Q: What chemical problem does this site on CutA, the divalent-cation tolerance protein from Planctomycetia, pose for an antibody?

A: It is a largely helical surface where glutamates, lysines and arginines lie among a few hydrophobic side chains. A binder must accommodate both kinds of charge and make up for the water it displaces.

Q: The target sequence is MKISRITFTIDNLEKGEKIASELLERRWIACVQVCAPIQSVYRWKGKMEHSKEWKFDLKTTLEGTPSVVQFIRENHSYEVPEILTEETISANPEFSQWILEECSGL

The starting antibody Fv is VH: QVHLQQSGAELLRPGTSVKMSCKASGYISKRDRIGWTKQRPGHGLEWIGDINLNSGITNYNEKFKGKATLTADKSSSTAYMQFSSLTSEDSAIYYCARTDYDLVDDTLDYYWGQGTSVTVSS VL: DIILTQDELSNPVTSGESVSISCRSSKSLQSLYLKERLNWFLQRPGQSPQLLIYLVSNRASGVSDRFSGSGSGTDFTLEISRVKAEDVGVYYCQQYRGGRATFGGGTKLEIK

Structure prediction before any mutation:
Amino acid sequence: MKISRITFTIDNLEKGEKIASELLERRWIACVQVCAPIQSVYRWKGKMEHSKEWKFDLKTTLEGTPSVVQFIRENHSYEVPEILTEETISANPEFSQWILEECSGL
Amino acid sequence: QVHLQQSGAELLRPGTSVKMSCKASGYISKRDRIGWTKQRPGHGLEWIGDINLNSGITNYNEKFKGKATLTADKSSSTAYMQFSSLTSEDSAIYYCARTDYDLVDDTLDYYWGQGTSVTVSS
Amino acid sequence: DIILTQDELSNPVTSGESVSISCRSSKSLQSLYLKERLNWFLQRPGQSPQLLIYLVSNRASGVSDRFSGSGSGTDFTLEISRVKAEDVGVYYCQQYRGGRATFGGGTKLEIK
Repeated sequence: MKISRITFTIDNLEKGEKIASELLERRWIACVQVCAPIQSVYRWKGKMEHSKEWKFDLKTTLEGTPSVVQFIRENHSYEVPEILTEETISANPEFSQWILEECSGL
Repeated sequence: QVHLQQSGAELLRPGTSVKMSCKASGYISKRDRIGWTKQRPGHGLEWIGDINLNSGITNYNEKFKGKATLTADKSSSTAYMQFSSLTSEDSAIYYCARTDYDLVDDTLDYYWGQGTSVTVSS
Repeated sequence: DIILTQDELSNPVTSGESVSISCRSSKSLQSLYLKERLNWFLQRPGQSPQLLIYLVSNRASGVSDRFSGSGSGTDFTLEISRVKAEDVGVYYCQQYRGGRATFGGGTKLEIK
């Protein structure tokens, strides 16, 4: 069974921590790494924009990915949040097995 | 104002199934869920599970997995609960409740339907 | 599973009195980042339940300031001041940690 990496960004650390904590408590993800702070640069309505954000890096099962993504969408403060999913082939099988075991709430 | 309208009372035989409905009116947010709760006569409240009206994502009490099936029709803002293999212990009032829990802003709206009476008699 | 225990009130309450209703959780509801998810409901005779208090201490819209909630961890309390006839019914606490709710057994309030 393959594992999934899900990343999302948000401009408020506390809000991101609440989202990640709920996913952990539900056992929908195995762990989260917070990569913060970051500078986001993008074009919005014809202007170059800059913002400070935090990047949350979540690990879960491939099967659980749609539920995790939908939960982030439901609870994110943005109307169109950055949420990316990546299927991984882990080089460490013990870590992959641990993720499968920890994601028991799906 | 948010209003929930539940389907009418049911009289059923053991071993059959029932499907009851809960229609929400008013604005439905992306966070809105319809939860279902059982109350037998003279007993307290027992949570069965809930469903997000927009995504269809469910969450069940382990006791009711395999017994209850929750579905939703987004276009009609209606949630359904199907109970299988009915017994006399399934005789109860079943409430739906609409919740909008905003975990980032720490707010909660919580509204109950009127209940659906289910009687299972042999 | 998180079990909520509510004590019974030993006697009917005199109108105008204050009453405390307890709710004890089998597991702590404390979280590092999340508010404690404990709600209080009133079910009046023949009616659907009504939300009174959410997240331990917040009054729901339209709920009298005679109702207040407090507590933390495993011990929670609903206070009702100046009890009125309209307060008669069964009071339930509910937790919903991890999106999975359980209810206490209920505490019946009667007025003599």

How are its mutants judged?

A: Every structure and effect here comes from computational prediction, and none is measured. Each mutant is compared with the parent, the best design so far. Numbering is sequential along each chain; binder residues are marked VH or VL, and the others belong to the target.

Q: VL Arg97, in CDR-L3, forms a salt bridge with target Glu25. Does VL Arg97 to Lys weaken the hold?

A: No, the predicted hold is about the same, and the parent stays. Lysine keeps the bridge and rests against Glu25, while VL Arg100 gains a hydrogen bond to the Gly105 backbone. Either positive side chain seems to serve.

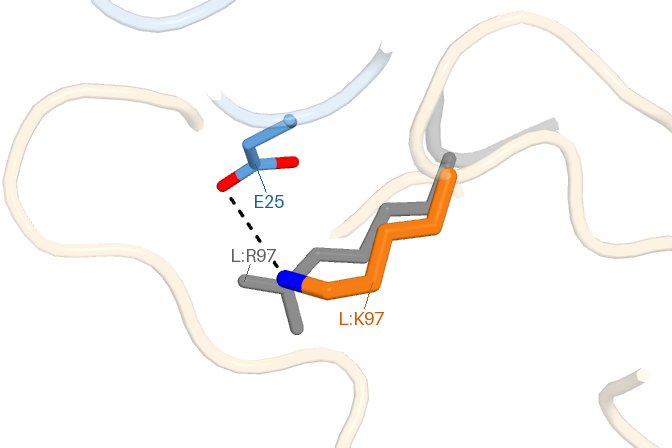
VL Arg97 to Lys beside Glu25, with the old side chain gray, the new one orange and target residues blue. Throughout, dashed lines are the polar contacts of just the one model drawn; only those that persist from model to model count as bonds in the text.

Q: VL Tyr33, in CDR-L1, lies against Glu17 and Ser21. Does the VL Tyr33 to Asn mutant retain less affinity?

A: No, it is predicted to have more, and becomes the parent. Asparagine hydrogen-bonds to Ser21, as does the VL Leu32 backbone, and VL Arg97 settles against Glu25. A small amide probably suits this polar spot better than a bulky ring.

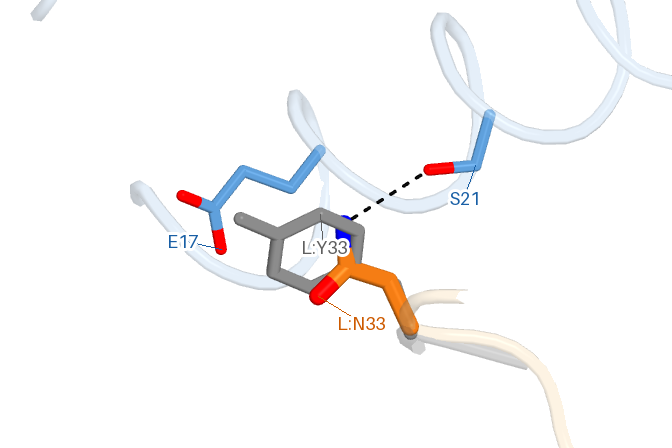
VL Tyr33 to Asn, with target Glu17 and Ser21.

Q: VH Leu103, in CDR-H3, nestles among Lys18, Glu22, Phe71 and Asn75. Might VH Leu103 to Arg be expected to bind more poorly?

A: Yes, far poorer binding is expected, so the leucine stays. The mutant has no reliable predicted placement, and therefore no contacts to read. Plausibly, a long positive side chain fits badly in a partly hydrophobic recess beside Lys18.

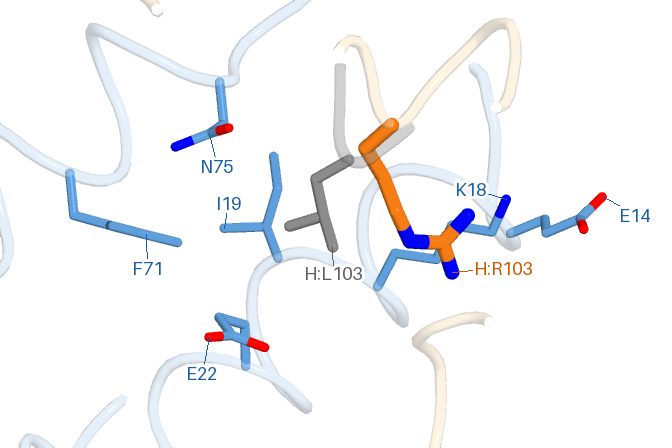
VH Leu103 to Arg laid onto the parent's pose, with target Glu14, Lys18, Ile19, Glu22, Phe71 and Asn75.

Q: In CDR-L1, VL Ser31 hydrogen-bonds to Glu25, and VL Leu34 touches Lys18, Ser21 and Glu22. Do VL Ser31 to Asp and VL Leu34 to Val together loosen the hold?

A: Yes, the modelled hold is greatly reduced, and neither is kept. The aspartate sits near Glu22 and Glu25, the valine reaches only Lys18, and the VL Leu32 backbone loses its bond to Ser21. Charge repulsion and lost packing could both contribute.

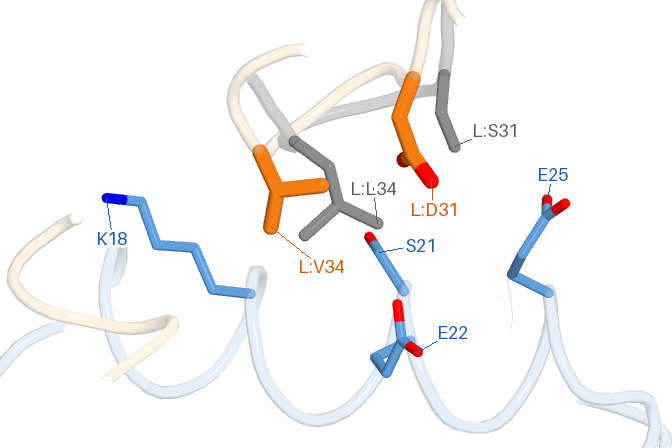
VL Ser31 to Asp and VL Leu34 to Val, with target Lys18, Ser21, Glu22 and Glu25.

Q: VH Asp106, in CDR-H3, makes a salt bridge with Lys18. Is less affinity left after VH Asp106 to Trp?

A: Yes, less is predicted, so the aspartate remains. Tryptophan leans on Lys18, but that contact apparently cannot replace the charge pairing.

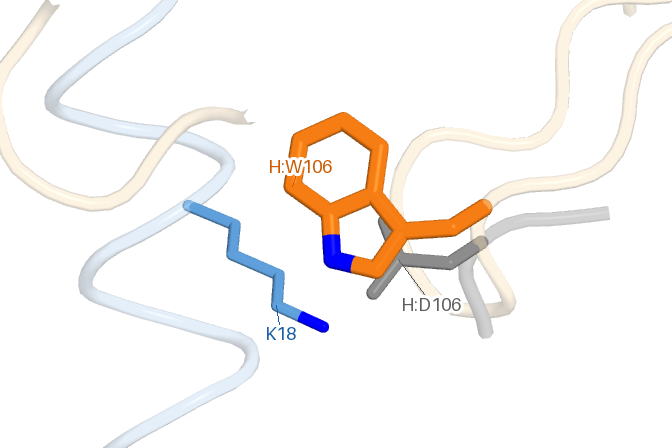
VH Asp106 to Trp, with target Lys18.

Q: VH Asn52, in CDR-H2, hydrogen-bonds to Glu74, and VL Asn33 to Ser21. Might VH Asn52 to Ala with VL Asn33 to Asp bind more poorly?

A: Yes, poorer binding is expected, and the parent stands. Both new residues merely graze their former partners. VL Leu32 gains contacts with Leu24 and Glu25, but VL Lys35 comes near the like-charged Lys18. The VH Asp106 bridge disappears, as do the bonds from VH Lys30 to the Arg73 backbone and VL Ser31 to Glu25. The polar network seems disturbed, though neither mutation can be singled out.

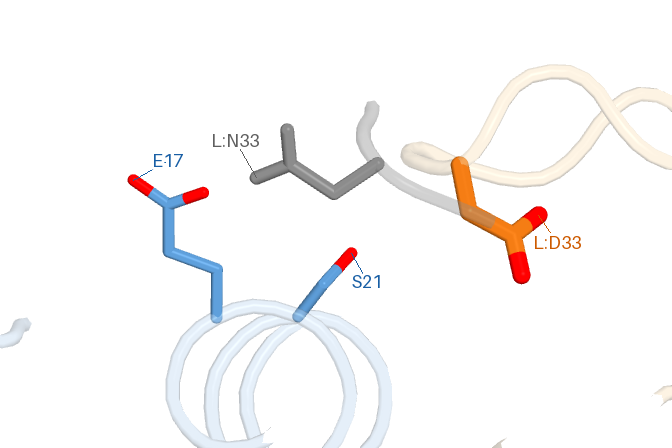
VL Asn33 to Asp, with target Glu17 and Ser21.

Q: VH Asp105, in CDR-H3, only brushes Lys15. Does VH Asp105 to Glu reduce the hold?

A: No, the computed hold is essentially unaffected, so the parent stays. The longer side chain forms a salt bridge with Lys15, but water may compete well enough to cancel the benefit.

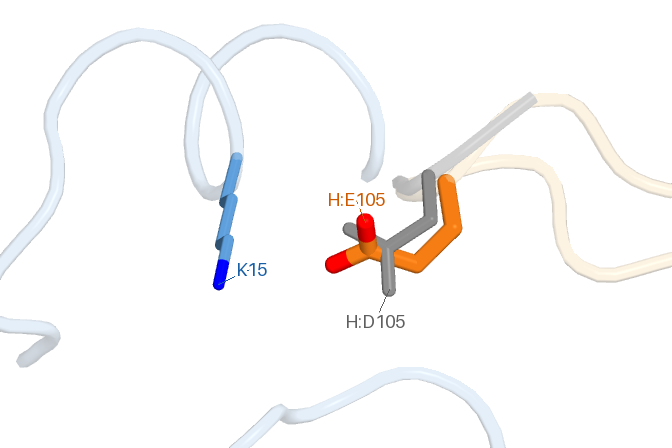
VH Asp105 to Glu, with target Lys15.

Q: VH Asn59, in CDR-H2, skims Arg26, while VL Leu34 covers Lys18, Ser21 and Glu22. Does a mutant with VH Asn59 to Glu and VL Leu34 to Glu retain less affinity?

A: Yes, it is predicted to retain less, and both are dropped. VH Glu59 hardly reaches Trp28, and VL Glu34 finds no stable partner. CDR-L1 trades its hydrogen bonds to Ser21 and Glu25 for simple packing. Placing an acid near Glu22 at the expense of leucine is a plausible cause, although it is not tested alone.

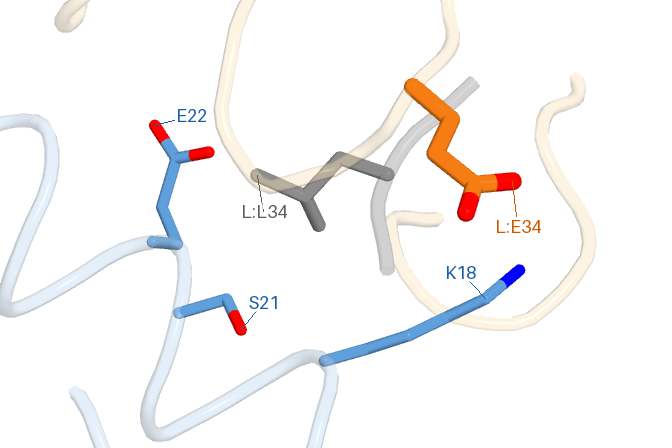
VL Leu34 to Glu, with target Lys18, Ser21 and Glu22.

Q: VH Val104, in CDR-H3, sits against Lys15 and Ile19, and its backbone hydrogen-bonds to Lys18. Might VH Val104 to Leu be expected to bind less well?

A: No, it should bind better, and it becomes the parent. Leucine preserves those contacts and extends to His76 and Ser77, although VH Leu103 leaves Glu22. The extra carbon probably fills space that valine leaves open.

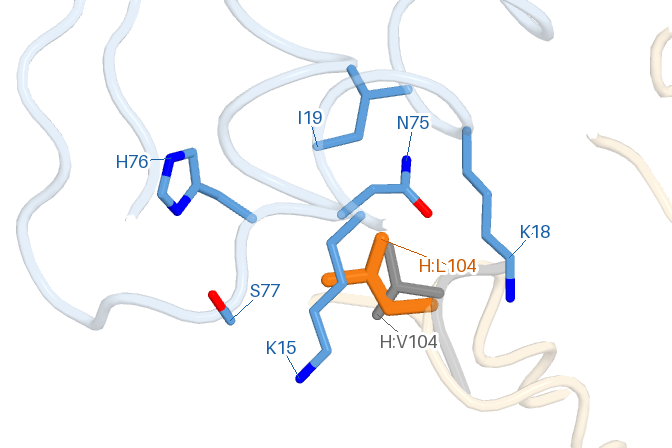
VH Val104 to Leu, with target Lys15, Lys18, Ile19, Asn75, His76 and Ser77.

Q: VH Ile57, in CDR-H2, rests on Gln70, and VH Asp105 still only brushes Lys15. Do VH Ile57 to Ser and VH Asp105 to Asn weaken the hold?

A: No, the predicted hold becomes firmer, and both carry forward. The serine hydrogen-bonds to Glu74, the asparagine lightly touches Lys15 and Lys18, and VH Leu103 loses contact with Asn75. A polar residue may suit the surroundings of Glu74, but either mutation could account for the gain.

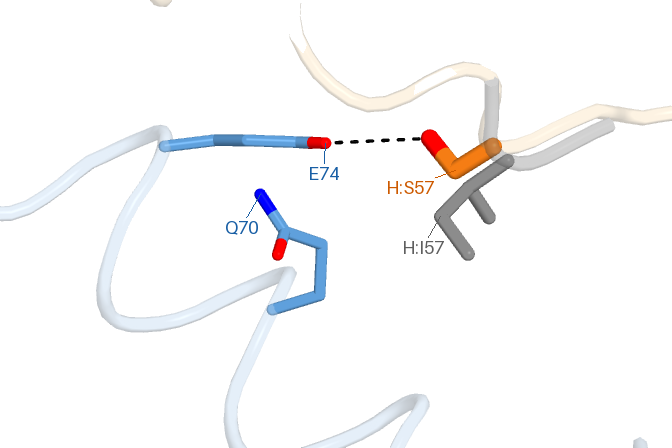
VH Ile57 to Ser, with target Gln70 and Glu74.

Q: In CDR-H3, VH Tyr101 grazes Asn75, and VH Asp106 pairs with Lys18. Is affinity lower with VH Tyr101 to Gly and VH Asp106 to Arg?

A: Yes, predicted affinity is far lower, and the parent is kept. No trustworthy arrangement of the complex emerges. Arginine would put a positive charge opposite Lys18, and glycine may loosen the loop, but their shares are unknown.

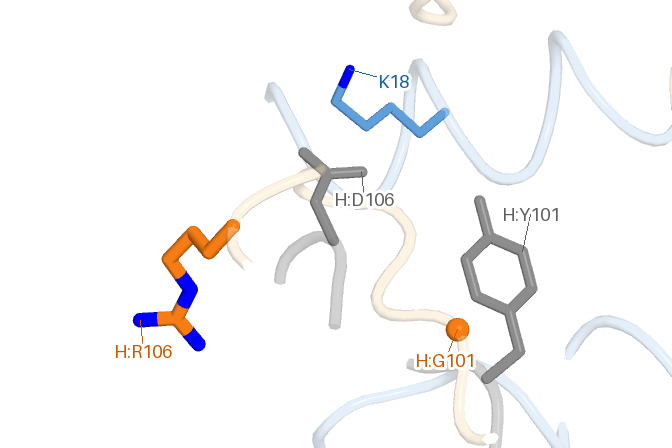
VH Tyr101 to Gly and VH Asp106 to Arg, with target Lys18.

Q: VL Ser31 donates a hydrogen bond to Glu25. Might VL Ser31 to Ala bind more poorly?

A: No, binding should be similar, so the serine stays. Alanine simply rests against Glu25, suggesting that the bond is dispensable. The earlier aspartate mutant's trouble more likely comes from the added charge or the accompanying valine.

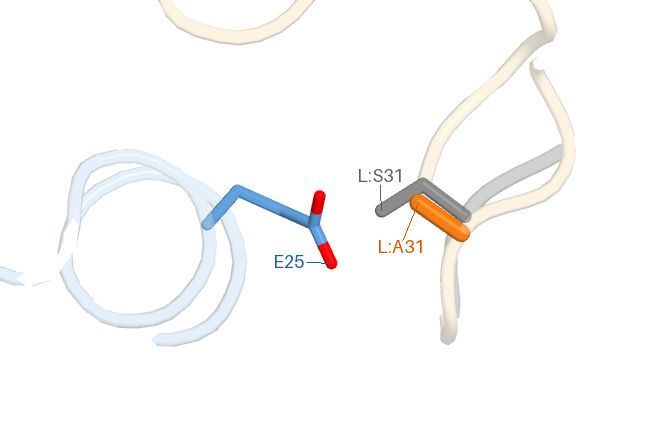
VL Ser31 to Ala, with target Glu25.

Q: VH Tyr110, in CDR-H3, has no lasting contact with the target. Does VH Tyr110 to Glu reduce the hold?

A: No, the modelled hold is much the same, and the parent stands. VH Leu103 loses a contact with Ile19, but the glutamate also stays clear of the target, which probably explains the tolerance.

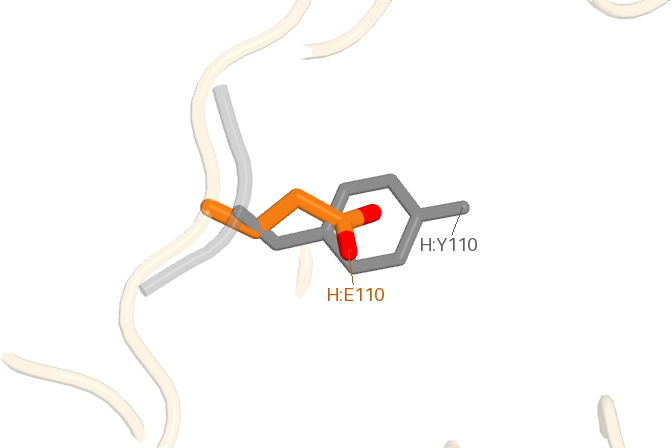
VH Tyr110 to Glu, with no target residue close enough to be drawn.

Q: VL Gly98, in CDR-L3, just skirts Glu22, Glu25 and Arg26. Does the VL Gly98 to Ala mutant retain less affinity?

A: No, it retains about the same predicted affinity, and is not adopted. The new methyl meets Arg26, apparently too small an addition to matter.

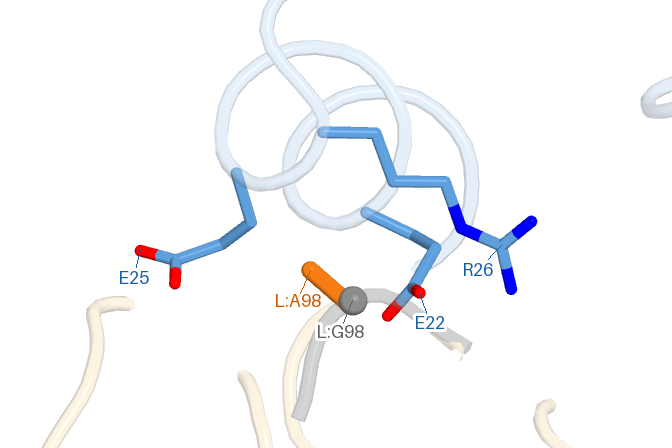
VL Gly98 to Ala, with target Glu22, Glu25 and Arg26.

Q: VH Ser57 hydrogen-bonds to Glu74. Might VH Ser57 to Asn be expected to bind more poorly?

A: No, similar binding is expected, and the serine remains. Asparagine scarcely touches Glu74, so the serine's bond is unlikely to explain the earlier gain by itself.

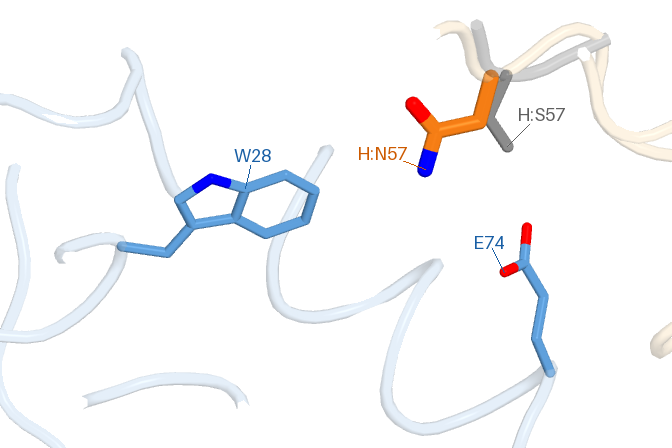
VH Ser57 to Asn, with target Trp28 and Glu74.

Q: Which design is best overall?

A: The one combining VL Tyr33 to Asn, VH Val104 to Leu, VH Ile57 to Ser and VH Asp105 to Asn. It is predicted to bind far better than the start, with a confidently modelled interface.

Its sequence is VH: QVHLQQSGAELLRPGTSVKMSCKASGYISKRDRIGWTKQRPGHGLEWIGDINLNSGSTNYNEKFKGKATLTADKSSSTAYMQFSSLTSEDSAIYYCARTDYDLLNDTLDYYWGQGTSVTVSS VL: DIILTQDELSNPVTSGESVSISCRSSKSLQSLNLKERLNWFLQRPGQSPQLLIYLVSNRASGVSDRFSGSGSGTDFTLEISRVKAEDVGVYYCQQYRGGRATFGGGTKLEIK

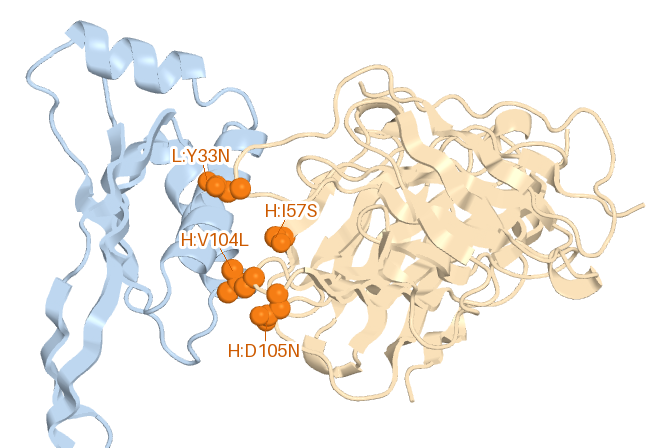
The whole final complex, with the target pale blue, the binder pale orange and side chains that differ from the start as orange spheres.

Q: What does this target want from a binder?

A: The predictions favor leucines at VH 103 and 104, against the patch formed by Ile19, Phe71, His76 and the stems of Lys15 and Lys18, with an acid at VH 106 to pair with Lys18. On VL, they favor a small amide at 33 for Ser21, a positive residue at 97 for Glu25 and, less certainly, leucine at 34.

The final model also surrounds Glu74 with VH Arg33, Asn52, Ser55 and Ser57, bonds VH Lys30 to the nearby target backbone, and pairs VL Arg37 with Glu22, though most of these are never varied alone.

The predictions argue against arginine at VH 103, giving up the acid at VH 106 and, on the evidence of paired mutations only, adding acids to CDR-L1 near the target's glutamates. An extra contact at VH 105 or VL 98 brings no clear predicted gain.